# Redesigning a minibinder against a SiaC family phosphoprotein domain

The target is a SiaC family regulatory phosphoprotein domain-containing protein from an unclassified member of the Bacteroidota.

Target sequence: MENLNIESYHGTIPKVVFDAQTGDCEISGESSPEDVLIFFQELNNWFDEYIENVKGPISLTLNLNYFNTSSSRGIFRILTILKKYQDTGGEVKITWYYDKDDQDMYEEIIDHSEDADISILKVRHN

Starting minibinder: MKKYKSFEEFIKDLEKLAKENGIESFSISETGPIASLKTKDVEMHVAYDNDDKIEYLKNGKAGEVADWIPEDIIKAFFQ

This is the structural model for those sequences.
Amino acid sequence: MENLNIESYHGTIPKVVFDAQTGDCEISGESSPEDVLIFFQELNNWFDEYIENVKGPISLTLNLNYFNTSSSRGIFRILTILKKYQDTGGEVKITWYYDKDDQDMYEEIIDHSEDADISILKVRHN
Amino acid sequence: MKKYKSFEEFIKDLEKLAKENGIESFSISETGPIASLKTKDVEMHVAYDNDDKIEYLKNGKAGEVADWIPEDIIKAFFQ
Repeated sequence: MENLNIESYHGTIPKVVFDAQTGDCEISGESSPEDVLIFFQELNNWFDEYIENVKGPISLTLNLNYFNTSSSRGIFRILTILKKYQDTGGEVKITWYYDKDDQDMYEEIIDHSEDADISILKVRHN
Repeated sequence: MKKYKSFEEFIKDLEKLAKENGIESFSISETGPIASLKTKDVEMHVAYDNDDKIEYLKNGKAGEVADWIPEDIIKAFFQ
């Protein structure tokens, strides 16, 4: 299967780098895509294919300085996919970066972790 | 009152304890204050949060240490 690489665009499309060889996955920047359903469906499809065909480890890094409500739901869906994989014995690690002055992002991480019932390492930027 | 004034001080003691307990690999991330402890069978990542708790992932599963005690991290590593 192929890697997924999406370049960032005008602060609406985050950068996406999913490596099919290592399972190292990163989403970074800002997320408010106009067609949020299509954008996140591409990410979901990549995870589904990787889980079905590669069955390797997944290390997801989230480094977002902003996302809107629609993207919040898209991120939640990704976490649900990863939780299901982890429950079946898959190796999953999730790291989510936030600025120490961004209490809203810190609380969003907690809410997502609780809602998806998946552990997330919350790493604050210095 | 916490024993440690900073995460860096905590990490120094954690590194010392990790070495004393035969943990083969200890590293600190440059992009954020994450300490990583690894053996053949265990991968643990340790950070602290805005509520001043030490949290960790051990093989993808979360735990926390509210009192910043390095011995508790080592205990969890070998649990």

Every structure and every verdict on binding below was computed, from modelled complexes and how well their interfaces scored; none was measured.

## 1. Asn50 and Ala62

The first mutant combined p.Asn50Leu, in a binder loop, with p.Ala62His, on the binder's fifth strand. The starting design had no reliably predicted binding mode, so neither old residue could be assigned a target contact.

The mutant was inferior by the score, and the start remained the running best. Leu50 and His62 had no dependable contacts either, so the models offer no explanation.

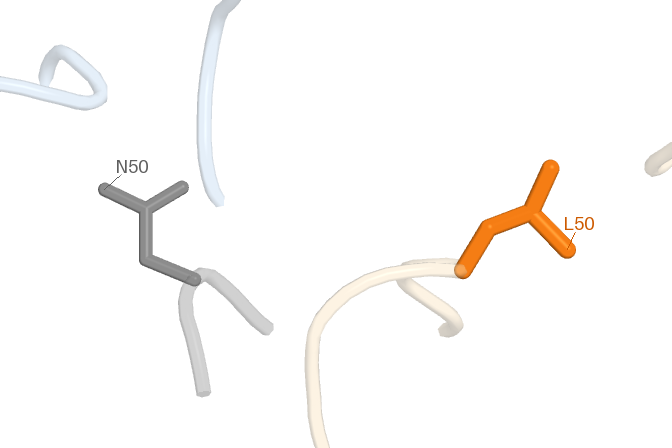
Close-up of p.Asn50Leu, with the old binder laid onto the new pose: old side chain gray, new one orange, and no target residue (blue elsewhere) close enough to be drawn. Each close-up shows one of several predicted models, with close polar atoms joined by dashes; the description keeps to bonds found in a majority of the models.

## 2. Asp49 and Leu57

Next came p.Asp49Glu on strand 3 and p.Leu57Ser on strand 4, again in the starting design, where the contacts of Asp49 and Leu57 were undefined.

The pair was predicted to be harmful, and the start was kept. No trustworthy interface emerged. Glu49 preserved the negative charge while Ser57 gave up a greasy side chain, but without a pose neither change can be blamed.

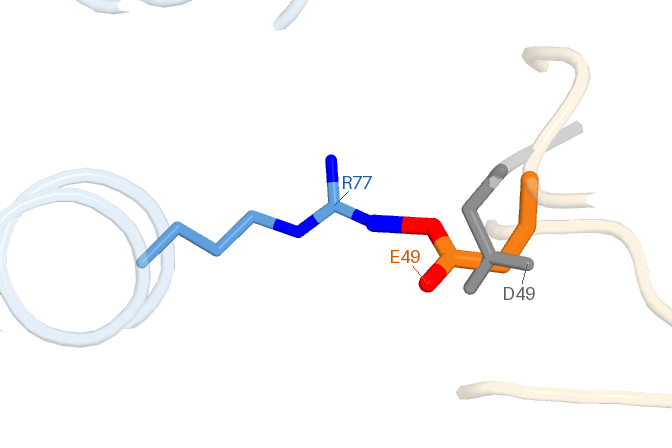
Close-up of p.Asp49Glu, with the old binder laid onto the new pose, near target Arg77.

## 3. Thr31 and Asp49

This mutant paired p.Thr31Ser, in a loop, with p.Asp49Asn on strand 3. Both old residues still lacked a defined partner.

By the score it was superior, and it became the running best. A binding mode could now be modelled: Ser31 lightly touched target Tyr97, while the Asn49 side chain hydrogen-bonded to the backbone of target Arg124 and lay against that residue. Asn is about the size of Asp but uncharged, which may suit this spot better.

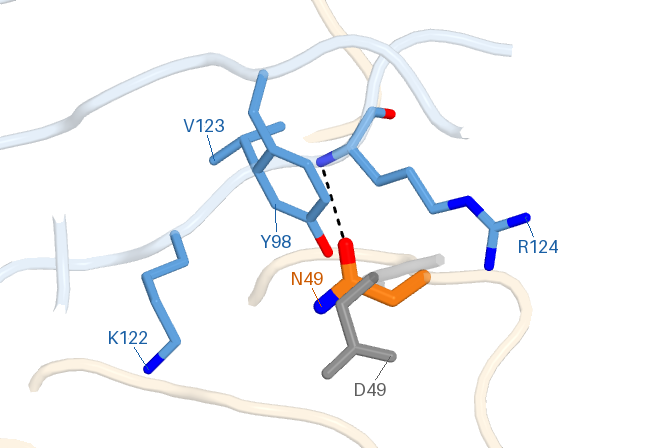
Close-up of p.Asp49Asn, with the old binder laid onto the new pose, near target Tyr98, Lys122, Val123 and Arg124.

## 4. Asn49 and Ala62

Starting from that design, p.Asn49Ser was combined with p.Ala62Val. Asn49 held the backbone of target Arg124, and Ala62, on the edge strand 5, used its own backbone to hydrogen-bond with target Ser119.

The mutant was predicted to be harmful, and the running best stood. Neither contact could be modelled with confidence any longer. Serine is polar but shorter than asparagine, so it may not have reached as well; the part played by Val62 is unresolved.

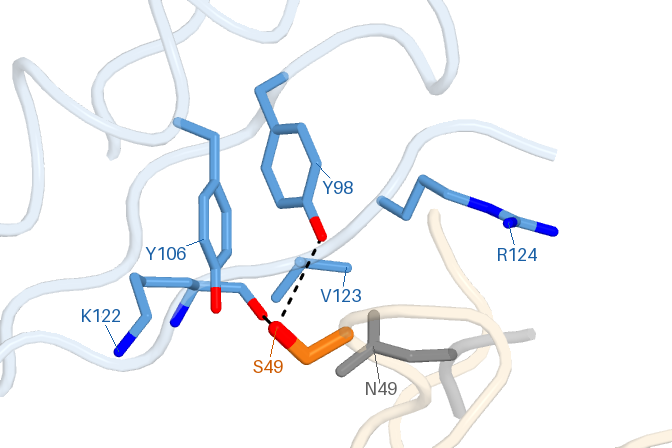
Close-up of p.Asn49Ser near target Tyr98, Tyr106, Lys122, Val123 and Arg124.

## 5. Ile34 and Glu55

Two substitutions changed side-chain character: p.Ile34Arg in a loop and p.Glu55Phe on strand 4. Ile34 had rested on target Val123, and Glu55 had formed a salt bridge with target Lys122.

By the score the mutant was far inferior, and it was dropped. The predicted interface dissolved. A likely reason is mismatched character, with Arg bringing charge to a greasy contact and Phe unable to pair with a lysine.

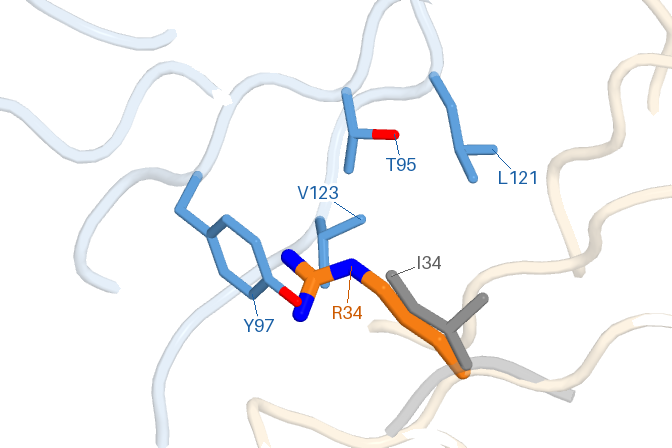
Close-up of p.Ile34Arg, laid onto the earlier design's pose, near target Thr95, Tyr97, Leu121 and Val123.

## 6. Ile34 and Glu43

Here p.Ile34Met joined p.Glu43Phe on strand 3. Ile34 still covered target Val123, whereas Glu43 sat near target Glu91, a like charge.

The combination was predicted to be strongly harmful, leaving the running best in place. No reliable contacts survived. This is hard to explain from the contacts: Met is also hydrophobic, and Phe removed an apparent repulsion.

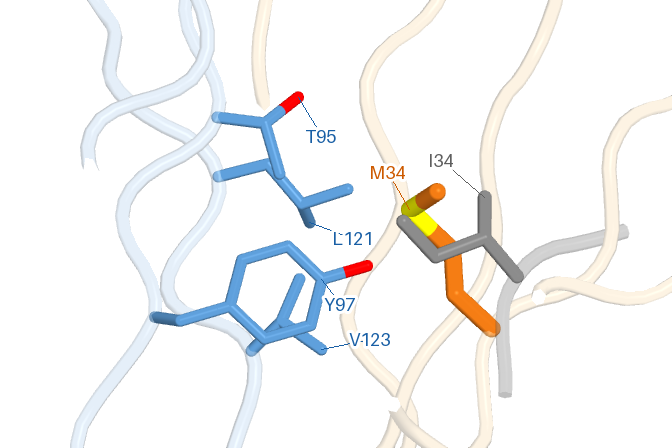
Close-up of p.Ile34Met near target Thr95, Tyr97, Leu121 and Val123.

## 7. Glu55 and Lys61

Both substitutions in this mutant, p.Glu55Asp on strand 4 and p.Lys61Arg on strand 5, conserved charge. Glu55 was paired with target Lys122; Lys61 only grazed target Ser119.

Despite its mildness, the mutant was far inferior by the score and was not carried forward. The modelled binding mode was lost. Since both charges were retained, charge alone cannot account for the result.

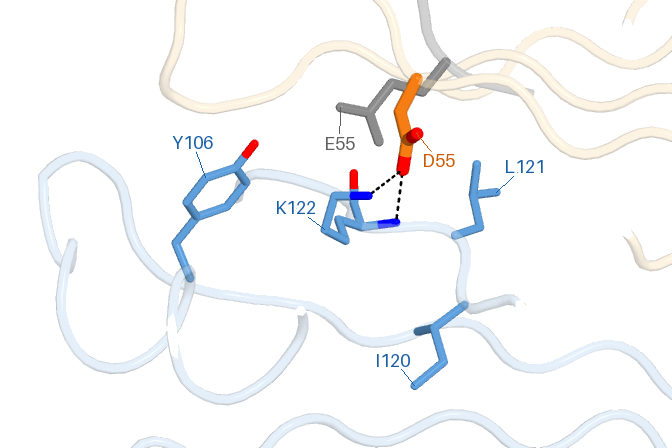
Close-up of p.Glu55Asp near target Tyr106, Ile120, Leu121 and Lys122.

## 8. Ser31 and Tyr48

Two acids were introduced by p.Ser31Asp, in the loop, and p.Tyr48Asp, on strand 3. Ser31 had lightly touched target Tyr97, and Tyr48 had no steady partner.

The mutant was far superior by the score and became the running best. Asp31 hydrogen-bonded to Tyr97 through its backbone and lay against it, while Asp48 formed a salt bridge with target Arg124. Glu43 also gained one with target Lys93, although Asp51 lost its own with Arg124. Opposite charge probably favored Asp48, but the two substitutions were not separated.

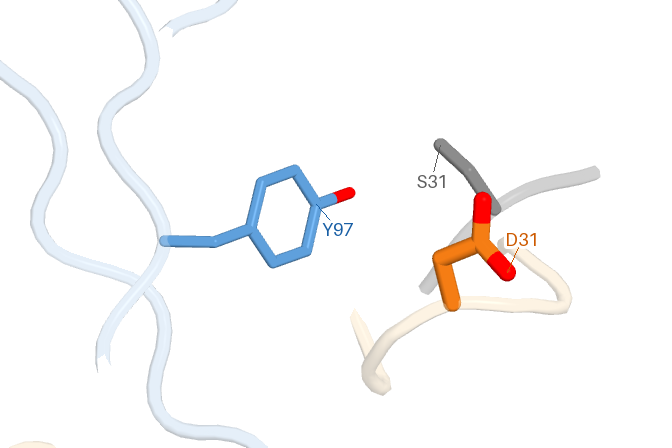
Close-up of p.Ser31Asp near target Tyr97.

## 9. Pro33 and Asp52

In this mutant, p.Pro33Ala altered the loop and p.Asp52Gln altered strand 4. Pro33 skimmed target Val123, and Asp52 was salt-bridged to target Arg124.

The pair was predicted to be helpful, and it replaced the running best. Ala33 made slight contact with Val123 and Arg124, while Gln52 had no steady partner. Those contacts do not explain the gain, though Asp48 still paired with Arg124, which may have made a second acid dispensable.

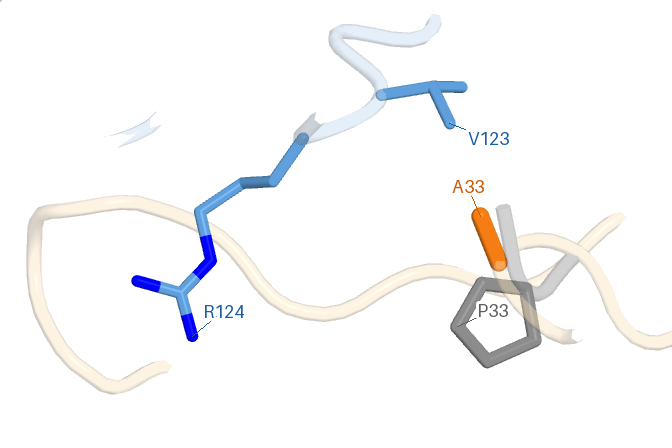
Close-up of p.Pro33Ala near target Val123 and Arg124.

## 10. Tyr56 and Leu57

Neighboring residues on strand 4 were replaced by p.Tyr56Ile and p.Leu57Glu. Tyr56 had a marginal contact with target Leu121, and Leu57 nestled against target Ser119 and Leu121.

This was predicted to be strongly harmful, so the running best was retained. The interface could no longer be placed. Putting a charge where Leu57 had met Leu121 is a plausible cause, but Ile56 came with it.

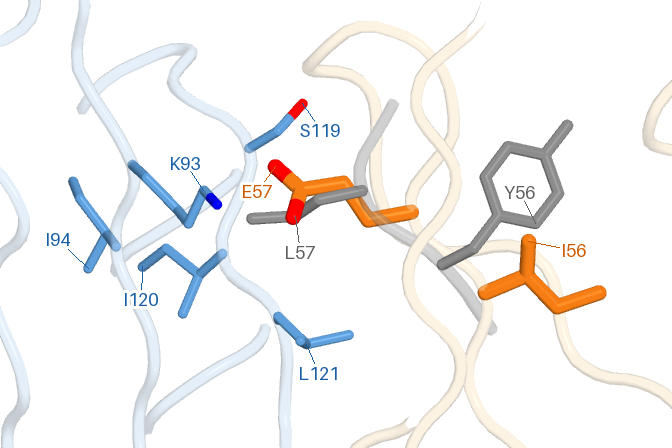
Close-up of p.Leu57Glu and p.Tyr56Ile near target Lys93, Ile94, Ser119, Ile120 and Leu121.

## 11. His45 and Tyr56

The next mutant carried p.His45Leu on strand 3 and p.Tyr56Ser on strand 4. His45 both hydrogen-bonded to target Lys93 and lay along it; Tyr56 scarcely met Leu121.

By the score it was far inferior and was set aside. No dependable contacts remained. Leucine cannot hydrogen-bond to Lys93 through its side chain, which may have contributed.

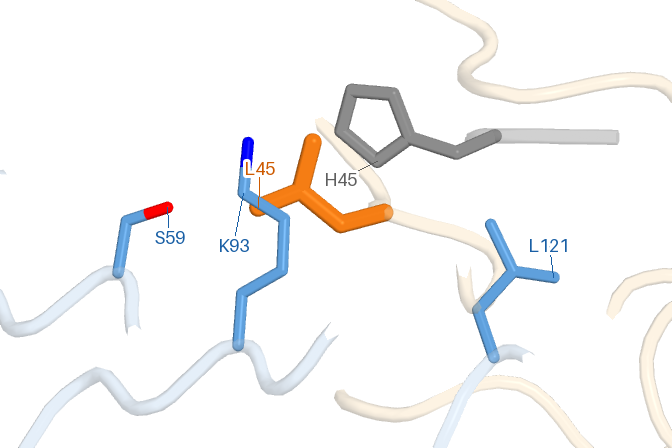
Close-up of p.His45Leu, laid onto the earlier design's pose, near target Ser59, Lys93 and Leu121.

## 12. Asp48 and Asn49

Adjacent strand 3 positions were changed by p.Asp48Ser and p.Asn49Leu. Asp48 was salt-bridged to target Arg124, and Asn49 now leaned on target Tyr106.

The substitutions were together predicted to be strongly harmful, and the running best was unchanged. Its binding mode was not recovered. Serine has no charge to offer Arg124, a probable though unisolated part of the loss.

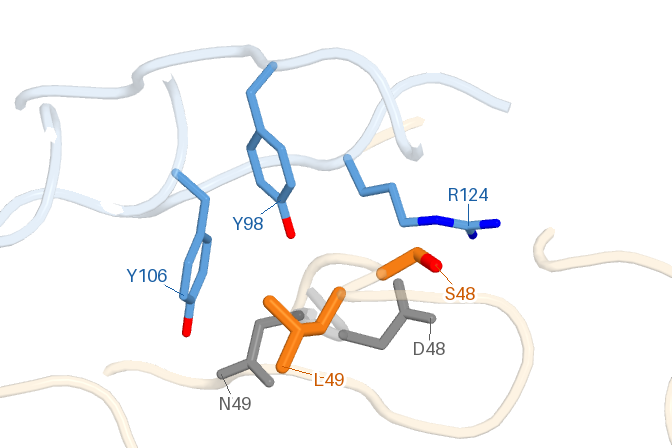
Close-up of p.Asn49Leu and p.Asp48Ser near target Tyr98, Tyr106 and Arg124.

## 13. His45 and Glu55

This time p.His45Tyr was combined with p.Glu55Asp. His45 gripped target Lys93, while Glu55 formed a salt bridge with target Lys122, hydrogen-bonded to its backbone and touched Leu121.

The mutant was far inferior by the score and was discarded, even though an interface was modelled. Asp55 kept all of Glu55's contacts. Tyr45 still lay on Lys93 but lost the hydrogen bond, and Glu43 lost its salt bridge to the same lysine. That weaker hold on Lys93 may explain the drop.

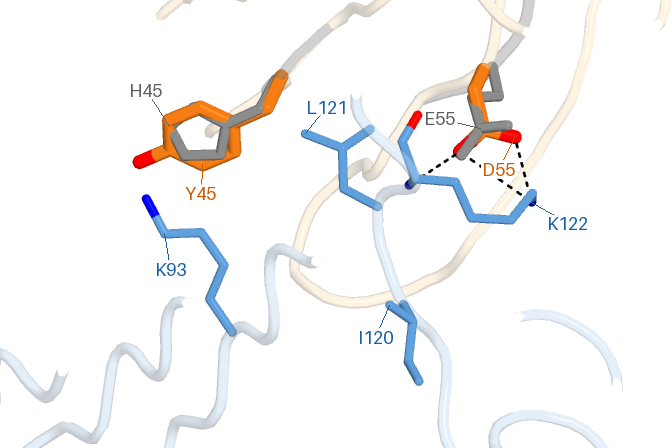
Close-up of p.Glu55Asp and p.His45Tyr near target Lys93, Ile120, Leu121 and Lys122.

## 14. Ile34 and Gly60

Two loop residues were replaced by p.Ile34Thr and p.Gly60Arg. Ile34 covered target Val123; Gly60 lightly brushed target Gln86, Val92 and Ser119.

The result was predicted to be strongly harmful, and the running best held. No confident interface was found. Arginine is far bulkier than glycine and may not fit so close to the target, though Thr34 could also have contributed.

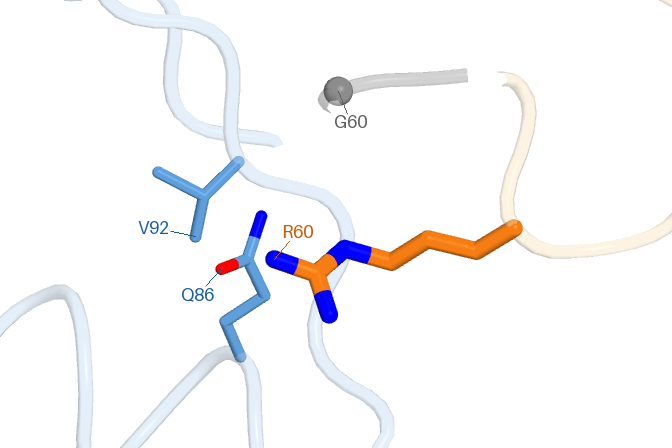
Close-up of p.Gly60Arg, laid onto the earlier design's pose, near target Gln86 and Val92.

## 15. Glu55 and Leu57

On strand 4, p.Glu55Asp was joined by p.Leu57Ile. Glu55 engaged target Lys122 and Leu121, and Leu57 covered Ser119 and Leu121.

By the score this mutant was far inferior, so it went no further. Yet Asp55 kept its contacts, and Ile57 even added target Ile120. The losses lay elsewhere: His45 no longer hydrogen-bonded to Lys93, and Asn50 lost its hydrogen bond to the Lys100 backbone and its contact with Tyr106. These may matter, but why they followed is unclear.

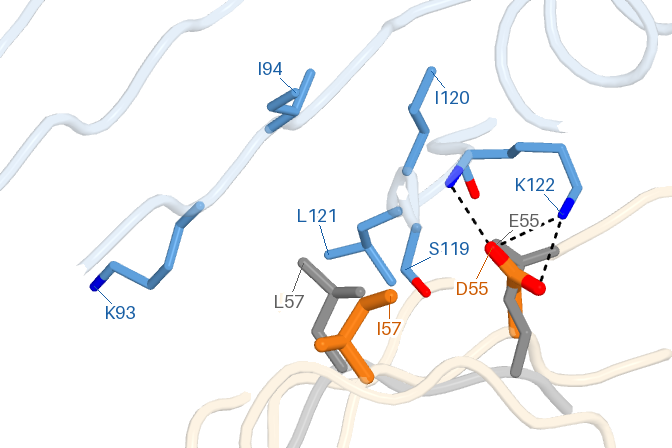
Close-up of p.Glu55Asp and p.Leu57Ile near target Lys93, Ile94, Ser119, Ile120, Leu121 and Lys122.

## 16. Asn50 and Glu55

The substitutions here were p.Asn50Asp and p.Glu55Tyr. The Asn50 side chain hydrogen-bonded to target Gln103, Arg124 and the Lys100 backbone, its own backbone bonded to Tyr98, and it also touched Tyr98 and Tyr106. Glu55 was paired with Lys122.

The mutant was predicted to be strongly harmful and was rejected. Both sets of contacts vanished from the confident prediction. Tyrosine cannot replace the negative charge facing Lys122, one likely factor.

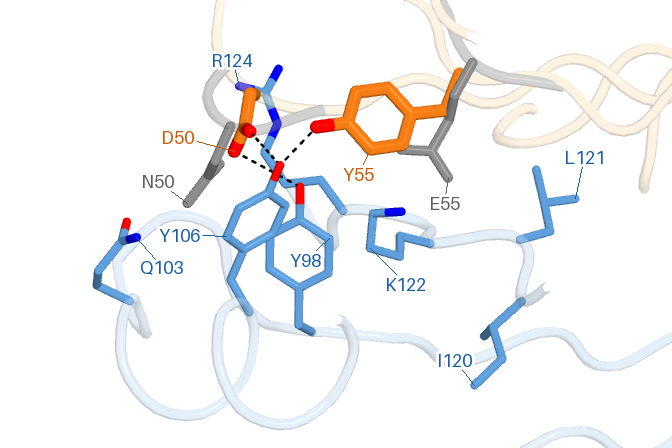
Close-up of p.Asn50Asp and p.Glu55Tyr near target Tyr98, Gln103, Tyr106, Ile120, Leu121, Lys122 and Arg124.

## 17. Asp31 and Asn50

Tryptophan entered both loops through p.Asp31Trp and p.Asn50Trp. Asp31 now only skimmed target Tyr97, whereas Asn50 held its network around Tyr98, Lys100, Gln103, Tyr106 and Arg124.

This mutant was far inferior by the score, leaving the running best as it was. No reliable contacts could be assigned. Tryptophan is much larger than asparagine and lacks its amide, so it was probably a poor substitute at position 50.

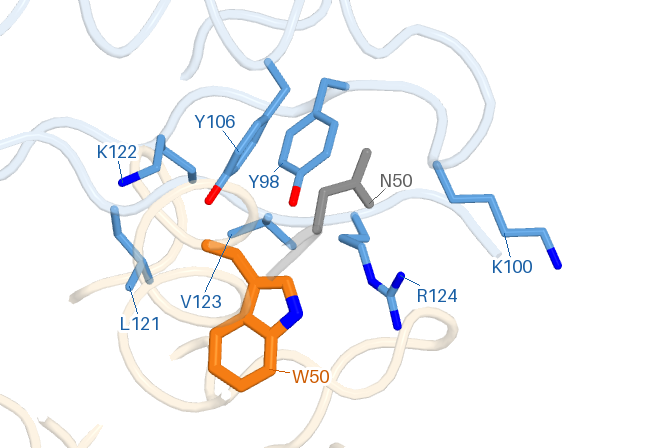
Close-up of p.Asn50Trp, laid onto the earlier design's pose, near target Tyr98, Lys100, Tyr106, Lys122 and Arg124.

## 18. Glu43 and Leu57

The mutant combined p.Glu43Met on strand 3 with p.Leu57Ile on strand 4. Glu43 was salt-bridged to target Lys93, though close to the like-charged Glu91; Leu57 covered Ser119 and Leu121.

It was predicted to be strongly harmful and was not adopted. The binding mode was lost. Methionine cannot form the salt bridge to Lys93, which may have outweighed any relief from Glu91.

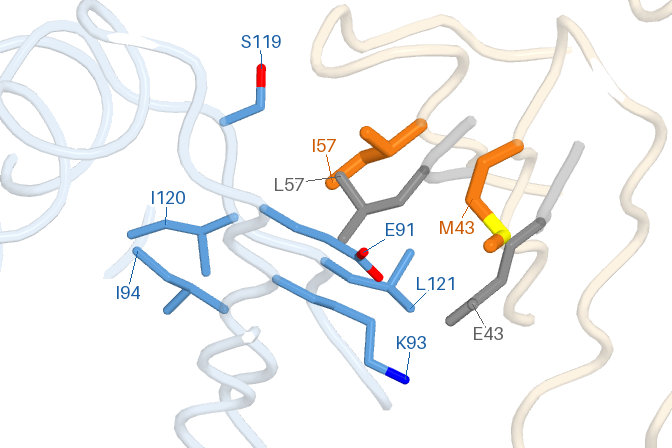
Close-up of p.Leu57Ile and p.Glu43Met near target Glu91, Lys93, Ile94, Ser119, Ile120 and Leu121.

## The overall best

The best design was the mutant made in the ninth trial. Relative to the start it carried p.Thr31Asp, p.Pro33Ala, p.Tyr48Asp, p.Asp49Asn and p.Asp52Gln, and it was far superior by the score, with a confidently predicted interface.

Final minibinder: MKKYKSFEEFIKDLEKLAKENGIESFSISEDGAIASLKTKDVEMHVADNNDQKIEYLKNGKAGEVADWIPEDIIKAFFQ

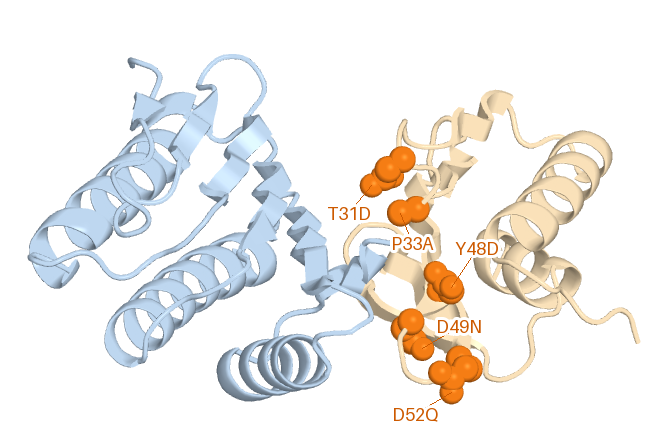
The whole final complex, target pale blue and binder pale orange, with the side chains that differ from the start as orange spheres.

## What this target wants from a binder

The predictions favor a binder that answers the target's basic residues with acids. Asp48 faces Arg124, Glu55 faces Lys122 and Glu43 faces Lys93, with His45 also hydrogen-bonding to Lys93. Uncharged replacements at the three acidic positions all scored far worse, though always alongside a second substitution. Asp55 could keep the contacts of Glu55, yet every mutant containing it fared badly. More acid is not automatically better, since replacing Asp52 was part of an improvement.

Asn50 appears to be the hub, bonding to Tyr98, Lys100, Gln103 and Arg124 and touching Tyr106. Leu, Asp and Trp all accompanied losses there, so the predictions favor keeping the amide. Asn also looks best at position 49, where Ser and Leu came with losses.

Small hydrophobic patches complete the interface: Ile34 on Val123, and Leu57 on Leu121 and Ser119. Polar or charged residues look risky at both, but Met34 and Ile57 also appeared only in failed pairs, so hydrophobicity alone may not suffice. Near Ser119, the predictions favor leaving Gly60 and Ala62 small, although neither was tested alone.